Fitting a helical minibinder to a NO VEIN C-terminal domain protein

A surface that mixes nonpolar side chains with arginines poses a chemical problem: covering the oily groups shields them from water, but covering the charges takes away water they would otherwise keep. The target here, a Protein NO VEIN C-terminal domain-containing protein from Pseudomonadota, presents such a surface to a 75-residue minibinder. None of these binders has been made or tested; all structures and binding effects are computed.

Target sequence: MRFLPPPTHSNARPLPEIGGMAAIAKKYQEVRCGRARRAQPGSGKAGEQRVLAHERVALLSAGRTDLVNGICWVPTSTATRPTCDIRSFDADDRNRLIEVKTTNGWERTPFHVTRNELTVADERRDEWCLVRLWNFAREPKAFELRPPLEARVSLVATSFQANFL

Starting binder: SGKSLEELRADLLRALENESTILKELHRMGTQALERKLAAGDDSEQSQRERAMMREIIRGIGEDAAEVAAEIAAQ

Here is the predicted structure of the unmutated complex.
């Protein structure tokens, strides 16, 4: 799996109506969605496994075998909410707190982030990153985003928590 | 109640051939739309961004068409 530069970002609208290109893009996304359903990926868990493998190889290749055994794939059964999916290291001993977001879609496919994930990204800015896996069912490709996320993506609230007080 | 292996393979091939047909047509239509956009001669920064996004979509369609063709050949 190869890491690529992240997609370019602008807060301007991504695609104006251009003589049928909107219809072409819409139909194309329908084809991609159908292909993704047929592929049936092991989604989040399989994506985390791929990133874990990448982190191990990266540290081995950097001559940091001493750090490889410290890589932690955070268990989903943990009673407390974890700060990330994987805790790894940079070759310079800095922690890497990795959140993994996997899609069978293309590079610009939207992804969801929780309030907890955004809080950790803000509180641990120097250590936290998001790894986006895309095209996962075919030929997995990846890019990494570091805080602040607002420099690279537009965040749109999509749900509300309702509480009794 | 479940489908045989041969029925599942036939369903897959039919889906792949349908996708190939659609992707080739979308590629042709997108290429023609880009050609018309280029012929308009607008060199503005906005038009350059629009053409770049059009090229990105067309490239993705072409890559997927090639991938589907490889999947068909693997059957």
């Amino acid at each position: 799996m190869r890491f690529l530069p992240p997609p370019t970002h602008s807060n301007a609208r991504p695609l104006p109506e251009i003589g049928g290109m909107a219809a072409i893009a819409k139909k194309y996304q329908e084809v991609r969605c159908g292909r993704a359903r047929r592929a049936q990926p092991g989604s989040g868990k399989a994506g985390e496994q791929r990133v874990l493998a990448h982190e191990r190889v990266a540290l081995l290749s950097a001559g940091r075998t001493d750090l490889v055994n410290g890589i932690c794939w955070v268990p989903t059964s943990t009673a407390t909410r974890p700060t990330c999916d994987i805790r790894s290291f940079d070759a310079d001993d800095r922690n890497r707190l990795i959140e993994v977001k996997t899609t069978n879609g293309w590079e610009r496919t939207p992804f969801h982030v929780t309030r907890n994930e955004l809080t950790v990204a803000d509180e641990r800015r120097d250590e936290w990153c998001l790894v986006r896996l895309w095209n996962f069912a075919r030929e997995p490709k990846a890019f990494e985003l570091r805080p602040p996320l607002e420099a690279r993506v537009s965040l749109v609230a999509t749900s509300f928590q309702a509480n009794f007080l | 109640s479940g489908k045989s292996l041969e029925e599942l393979r036939a369903d897959l091939l039919r889906a792949l051939e349908n996708e190939s047909t659609i992707l080739k047509e979308l590629h042709r239509m997108g290429t023609q739309a880009l050609e018309r956009k280029l012929a308009a001669g607008d060199d503005s920064e906005q038009s350059q961004r629009e053409r770049a996004m059009m090229r990105e979509i067309i490239r993705g369609i072409g890559e997927d068409a090639a991938e589907v063709a490889a999947e068909i050949a693997a059957q």

Each variant is built on the working design, the best binder so far, and compared with it. Substitutions come in pairs, so each outcome belongs to the pair. The starting binder has no reliable modelled position on the target.

With L26D+V68E, predicted binding is reduced. Each binder helix trades a nonpolar side chain for an acid, which is costly to bury, but neither design is placed securely enough to show whether that is the cause.

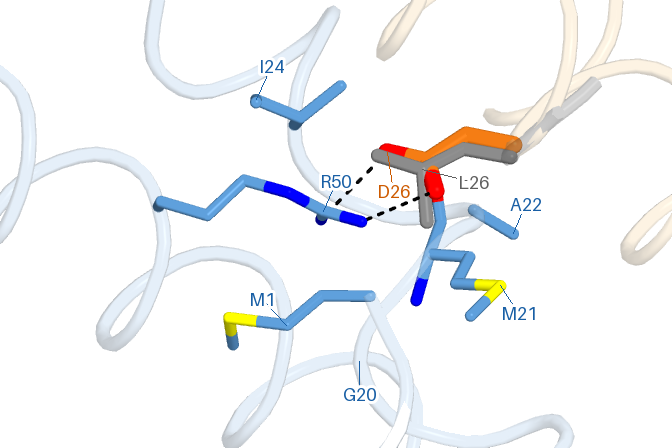
L26D near target M21 and I24, with the old binder overlaid on the new pose, the old side chain gray, the new one orange and target residues blue. Dashes in these pictures mark polar contacts in a single prediction; some don't hold up in repeat predictions, and the text doesn't count them.

M53I+I57T is predicted to be about neutral. Both substitutions put beta-branched side chains in helix 2, with threonine adding polarity. The binder's placement remains uncertain, and the pair is not kept.

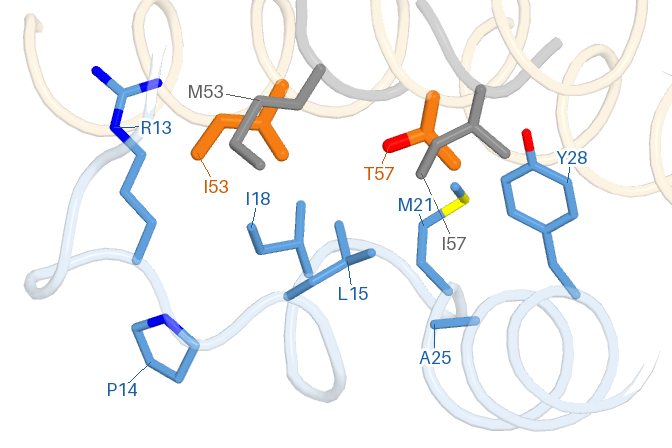
M53I+I57T with target L15, I18, M21 and Y28.

E19K+D64G is disfavored by the calculation. Reversing a charge in helix 1 and removing one in helix 2 may suit an arginine-rich surface poorly, and glycine can loosen a helix. There are no dependable contacts to confirm either idea.

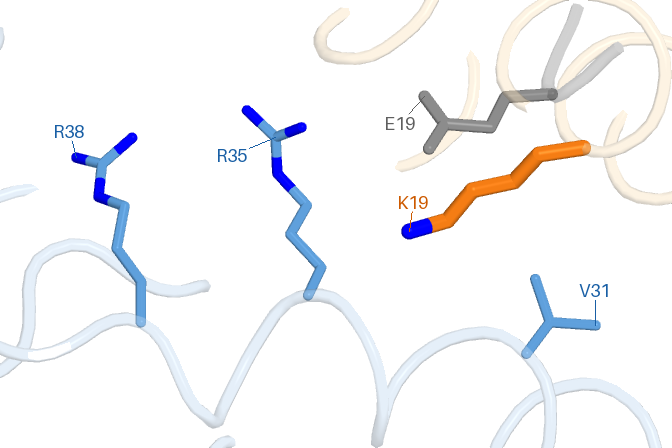
E19K beside target V31, R35 and R38.

For E19Q+E71A, predicted affinity decreases. Each helix loses an acid, which again suggests that negative charge is useful, though the geometry is still unresolved. The starting binder remains the working design.

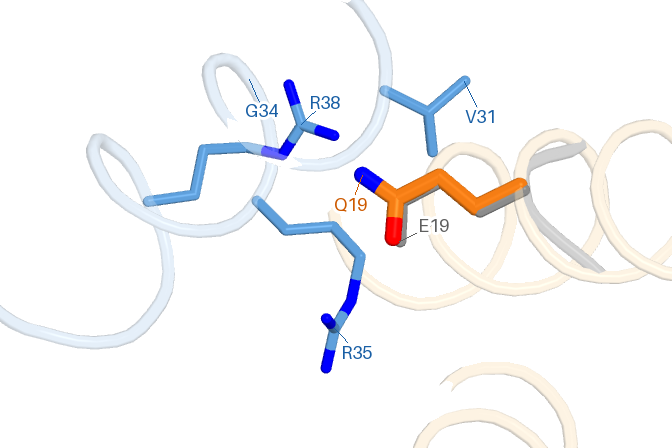
E19Q near target V31, R35 and R38, with the old binder overlaid on the new pose.

With L23F+I57F, the modelled interaction gets stronger, and the binder takes up a defined position. F23 in helix 1 rests against target Y28, V31 and R35, while F57 in helix 2 nestles among target L15, M21, I24, A25 and Y28. The broad rings probably cover this largely nonpolar stretch more fully than leucine and isoleucine can. Both substitutions enter the working design.

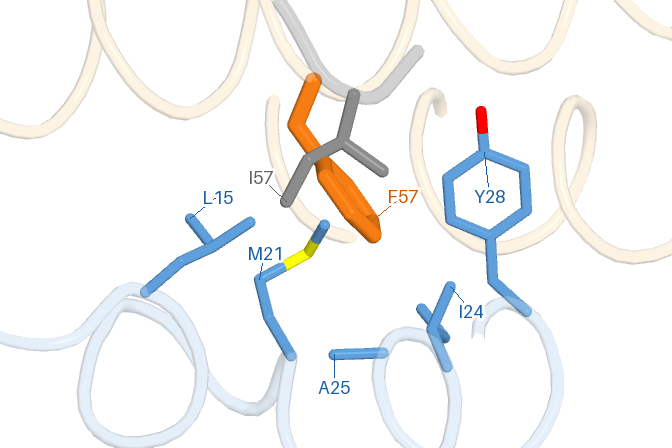
I57F among target L15, M21, I24, A25 and Y28.

L26V+E63V leaves predicted binding essentially unchanged. Binder L26 touches target I24, K27 and Y28, and the shorter valine no longer reaches I24. V63 meets target R108, where glutamate had no steady partner, but the backbone of binder G60 loses its hydrogen bond to target Y28. The gain and losses may cancel, and the working design stays as it is.

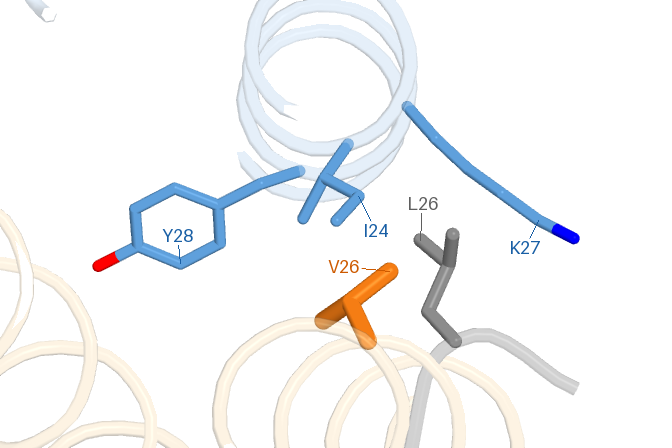
L26V beside target I24, K27 and Y28.

E67D+E71V is predicted to be deleterious. In helix 2 of the working design, E67 grazes target R35 and E71 forms a salt bridge with it. Valine cannot pair with a charge, which may be why the variant has no well-defined placement, although shortening residue 67 could also contribute.

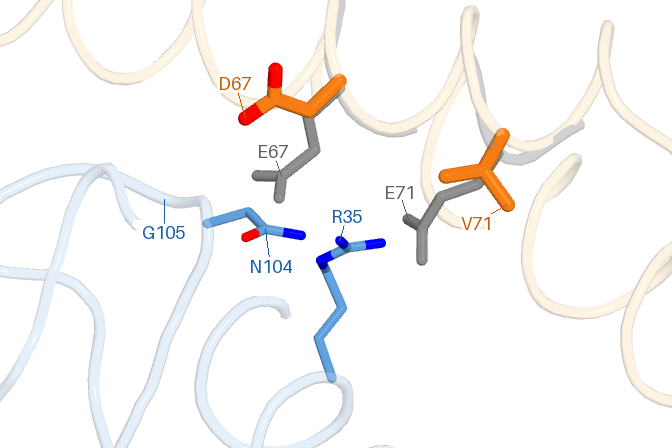
E67D+E71V near target R35, N104 and G105, with the variant overlaid on the earlier pose.

For G60K+E71D, predicted affinity increases. D71 keeps the salt bridge to target R35 and adds a hydrogen bond to target W106. K60 only brushes target Y28, giving up the backbone hydrogen bond that glycine made. The shorter acid may sit better between its partners, though its effect is not isolated. The pair is carried forward.

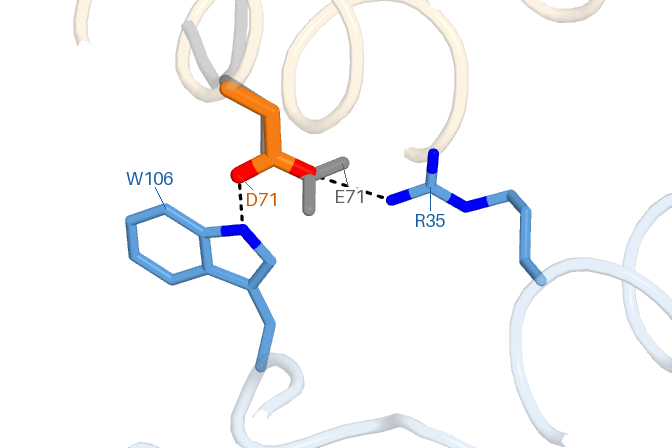
E71D with target R35 and W106, the old binder overlaid on the new pose.

With F57W+I61L, the modelled interaction gets much weaker. Binder F57 occupies the nonpolar patch around target M21, and I61, a helical turn away, leans on target Y28. The variant cannot be placed reliably, perhaps because the larger ring and differently branched neighbor spoil a close fit.

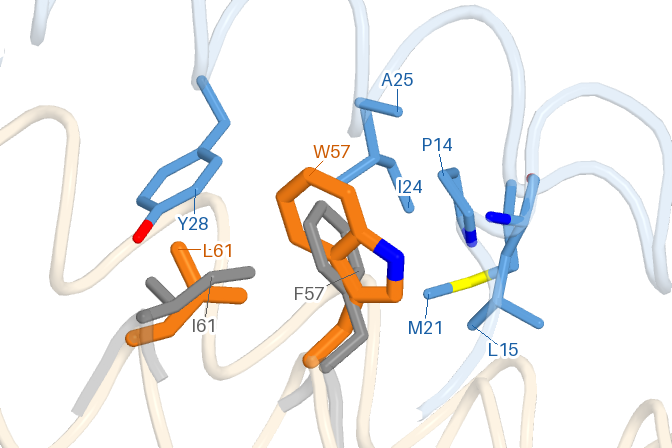
F57W+I61L near target L15, M21 and Y28, with the variant overlaid on the earlier pose.

E19Q+D64E is strongly disfavored by the calculation, and the binding mode becomes uncertain. Binder E19 forms salt bridges with target R35 and R38, which neutral glutamine cannot replace. Binder D64 hydrogen-bonds to target Y28 and pairs with target R32; glutamate keeps the charge but may overshoot these partners.

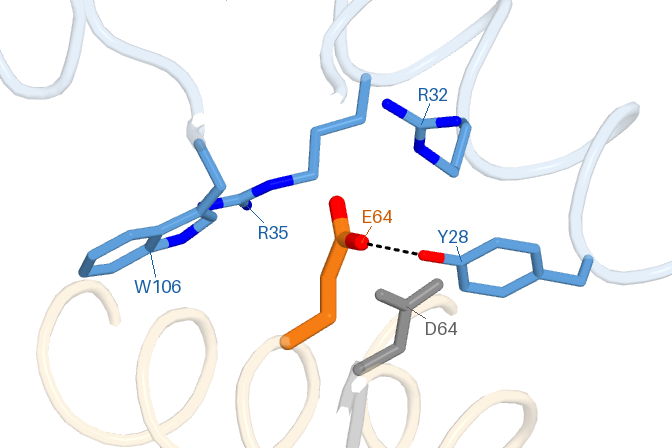
D64E among target Y28, R32, R35 and W106.

D64M+D71A greatly reduces predicted binding and leaves no clear pose. Neither new side chain can reproduce the polar links from binder D64 to target Y28 and R32, or from D71 to target R35 and W106. Nonpolar surface seems a poor replacement for these helix 2 acids.

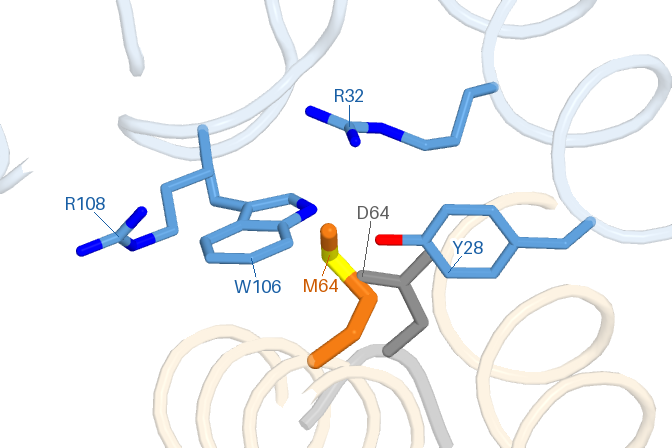
D64M among target Y28, R32, W106 and R108.

With L26I+E56W, predicted affinity decreases. I26 keeps leucine's partners, target I24, K27 and Y28, and W56 reaches target L15, where glutamate made no lasting contact. Elsewhere, binder F23 loses touch with target R32. A subtle shift in packing may be responsible, but the contacts do not fully explain the result.

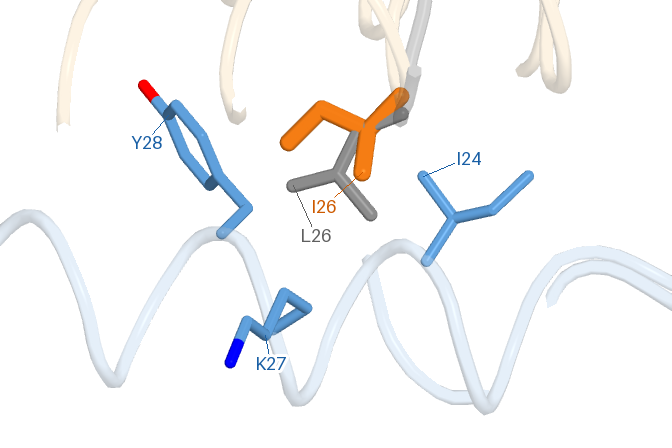
L26I beside target I24, K27 and Y28.

L26F+I61M is predicted to be highly deleterious. Binder L26 and I61 both lie against target Y28, one from each helix. A bulky ring and a longer, flexible chain may disturb the fit around that tyrosine, though the variant's position is too uncertain to tell.

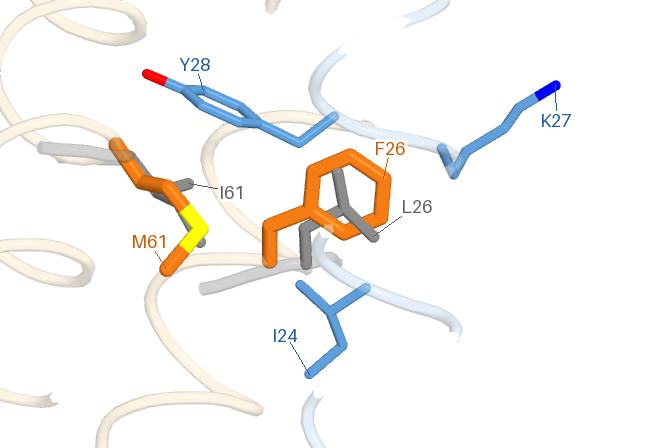
L26F+I61M with target I24, K27 and Y28.

For L12R+E63Q, predicted binding is greatly improved. L12 in helix 1 lay against target R38; R12 has no steady partner, and binder A15 now meets R38 instead. Q63 in helix 2 skims target R108, just as glutamate did. These small contact changes do not account for so large a gain. Both substitutions join the working design.

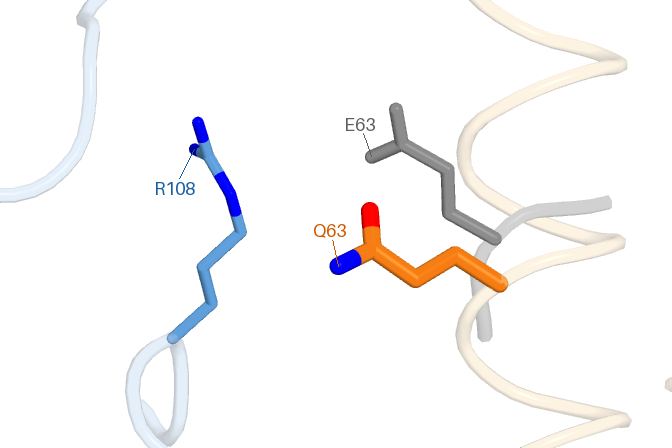
E63Q beside target R108.

With E19A+E67D, predicted affinity decreases sharply, and the binder loses its defined placement. Alanine removes both the charge that pairs with target R35 and R38 and much of the chain lying along target V31 and R35. Aspartate may also fall short of target W106, which E67 touches. The lost salt bridges are a plausible cause, consistent with the other changes at position 19.

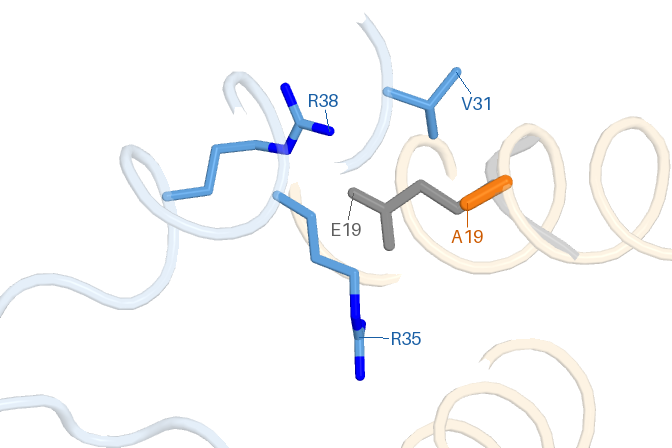
E19A near target V31, R35 and R38, with the variant overlaid on the earlier pose.

F57W+E67Q makes the modelled interaction weaker. W57 retains target M21, A25 and Y28 but loses L15 and I24, so the larger ring appears to fit less well. Q67 still touches target W106, yet binder A70 loses its packing there and D71 its hydrogen bond. The pair is not kept.

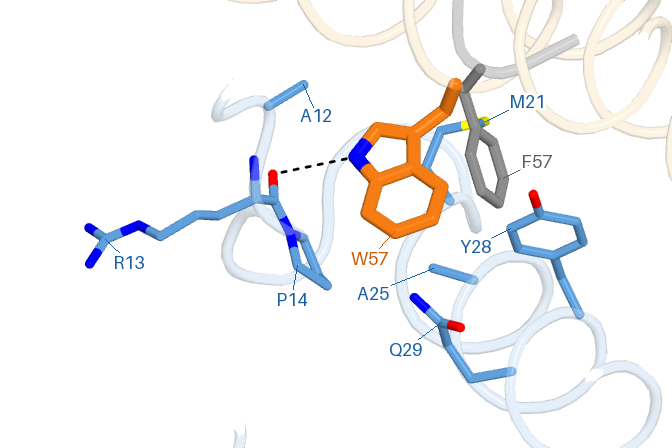
F57W among target P14, M21, A25 and Y28.

The best design overall carries L12R+L23F+I57F+G60K+E63Q+E71D. Its predicted binding is far better than that of the starting binder, and its interface is modelled with confidence.

Final binder: SGKSLEELRADRLRALENESTIFKELHRMGTQALERKLAAGDDSEQSQRERAMMREFIRKIGQDAAEVAADIAAQ

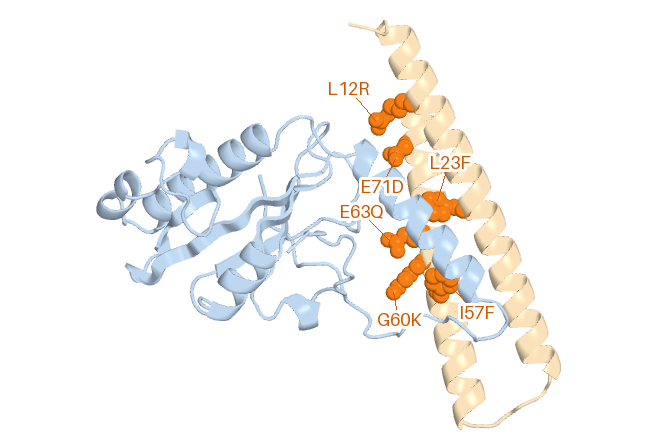
The final complex, with the target pale blue, the binder pale orange and side chains that differ from the start as orange spheres.

Against this target, the predictions favor a closely fitted nonpolar center bordered by acids. Binder F23 and F57, supported by L26 and I61, surround target Y28 and cover the neighboring surface from L15 to V31. Binder I22, M29, M53 and M54 extend that packing. At the border, the calculation favors glutamate at binder position 19 for target R35 and R38, aspartate at 64 for target Y28 and R32, and aspartate at 71 for target R35, R138 and W106. Binder E67 is best left against target W106, and R12 with Q63 is favored for reasons the contacts leave open.

Although every substitution was judged with a partner, the predictions argue against removing the charge at binder positions 19, 64 or 71, lengthening D64, or shortening E67. They also discourage tryptophan at 57, phenylalanine or aspartate at 26, and reshaping I61. At this site, side-chain length and shape appear to matter as much as chemical class.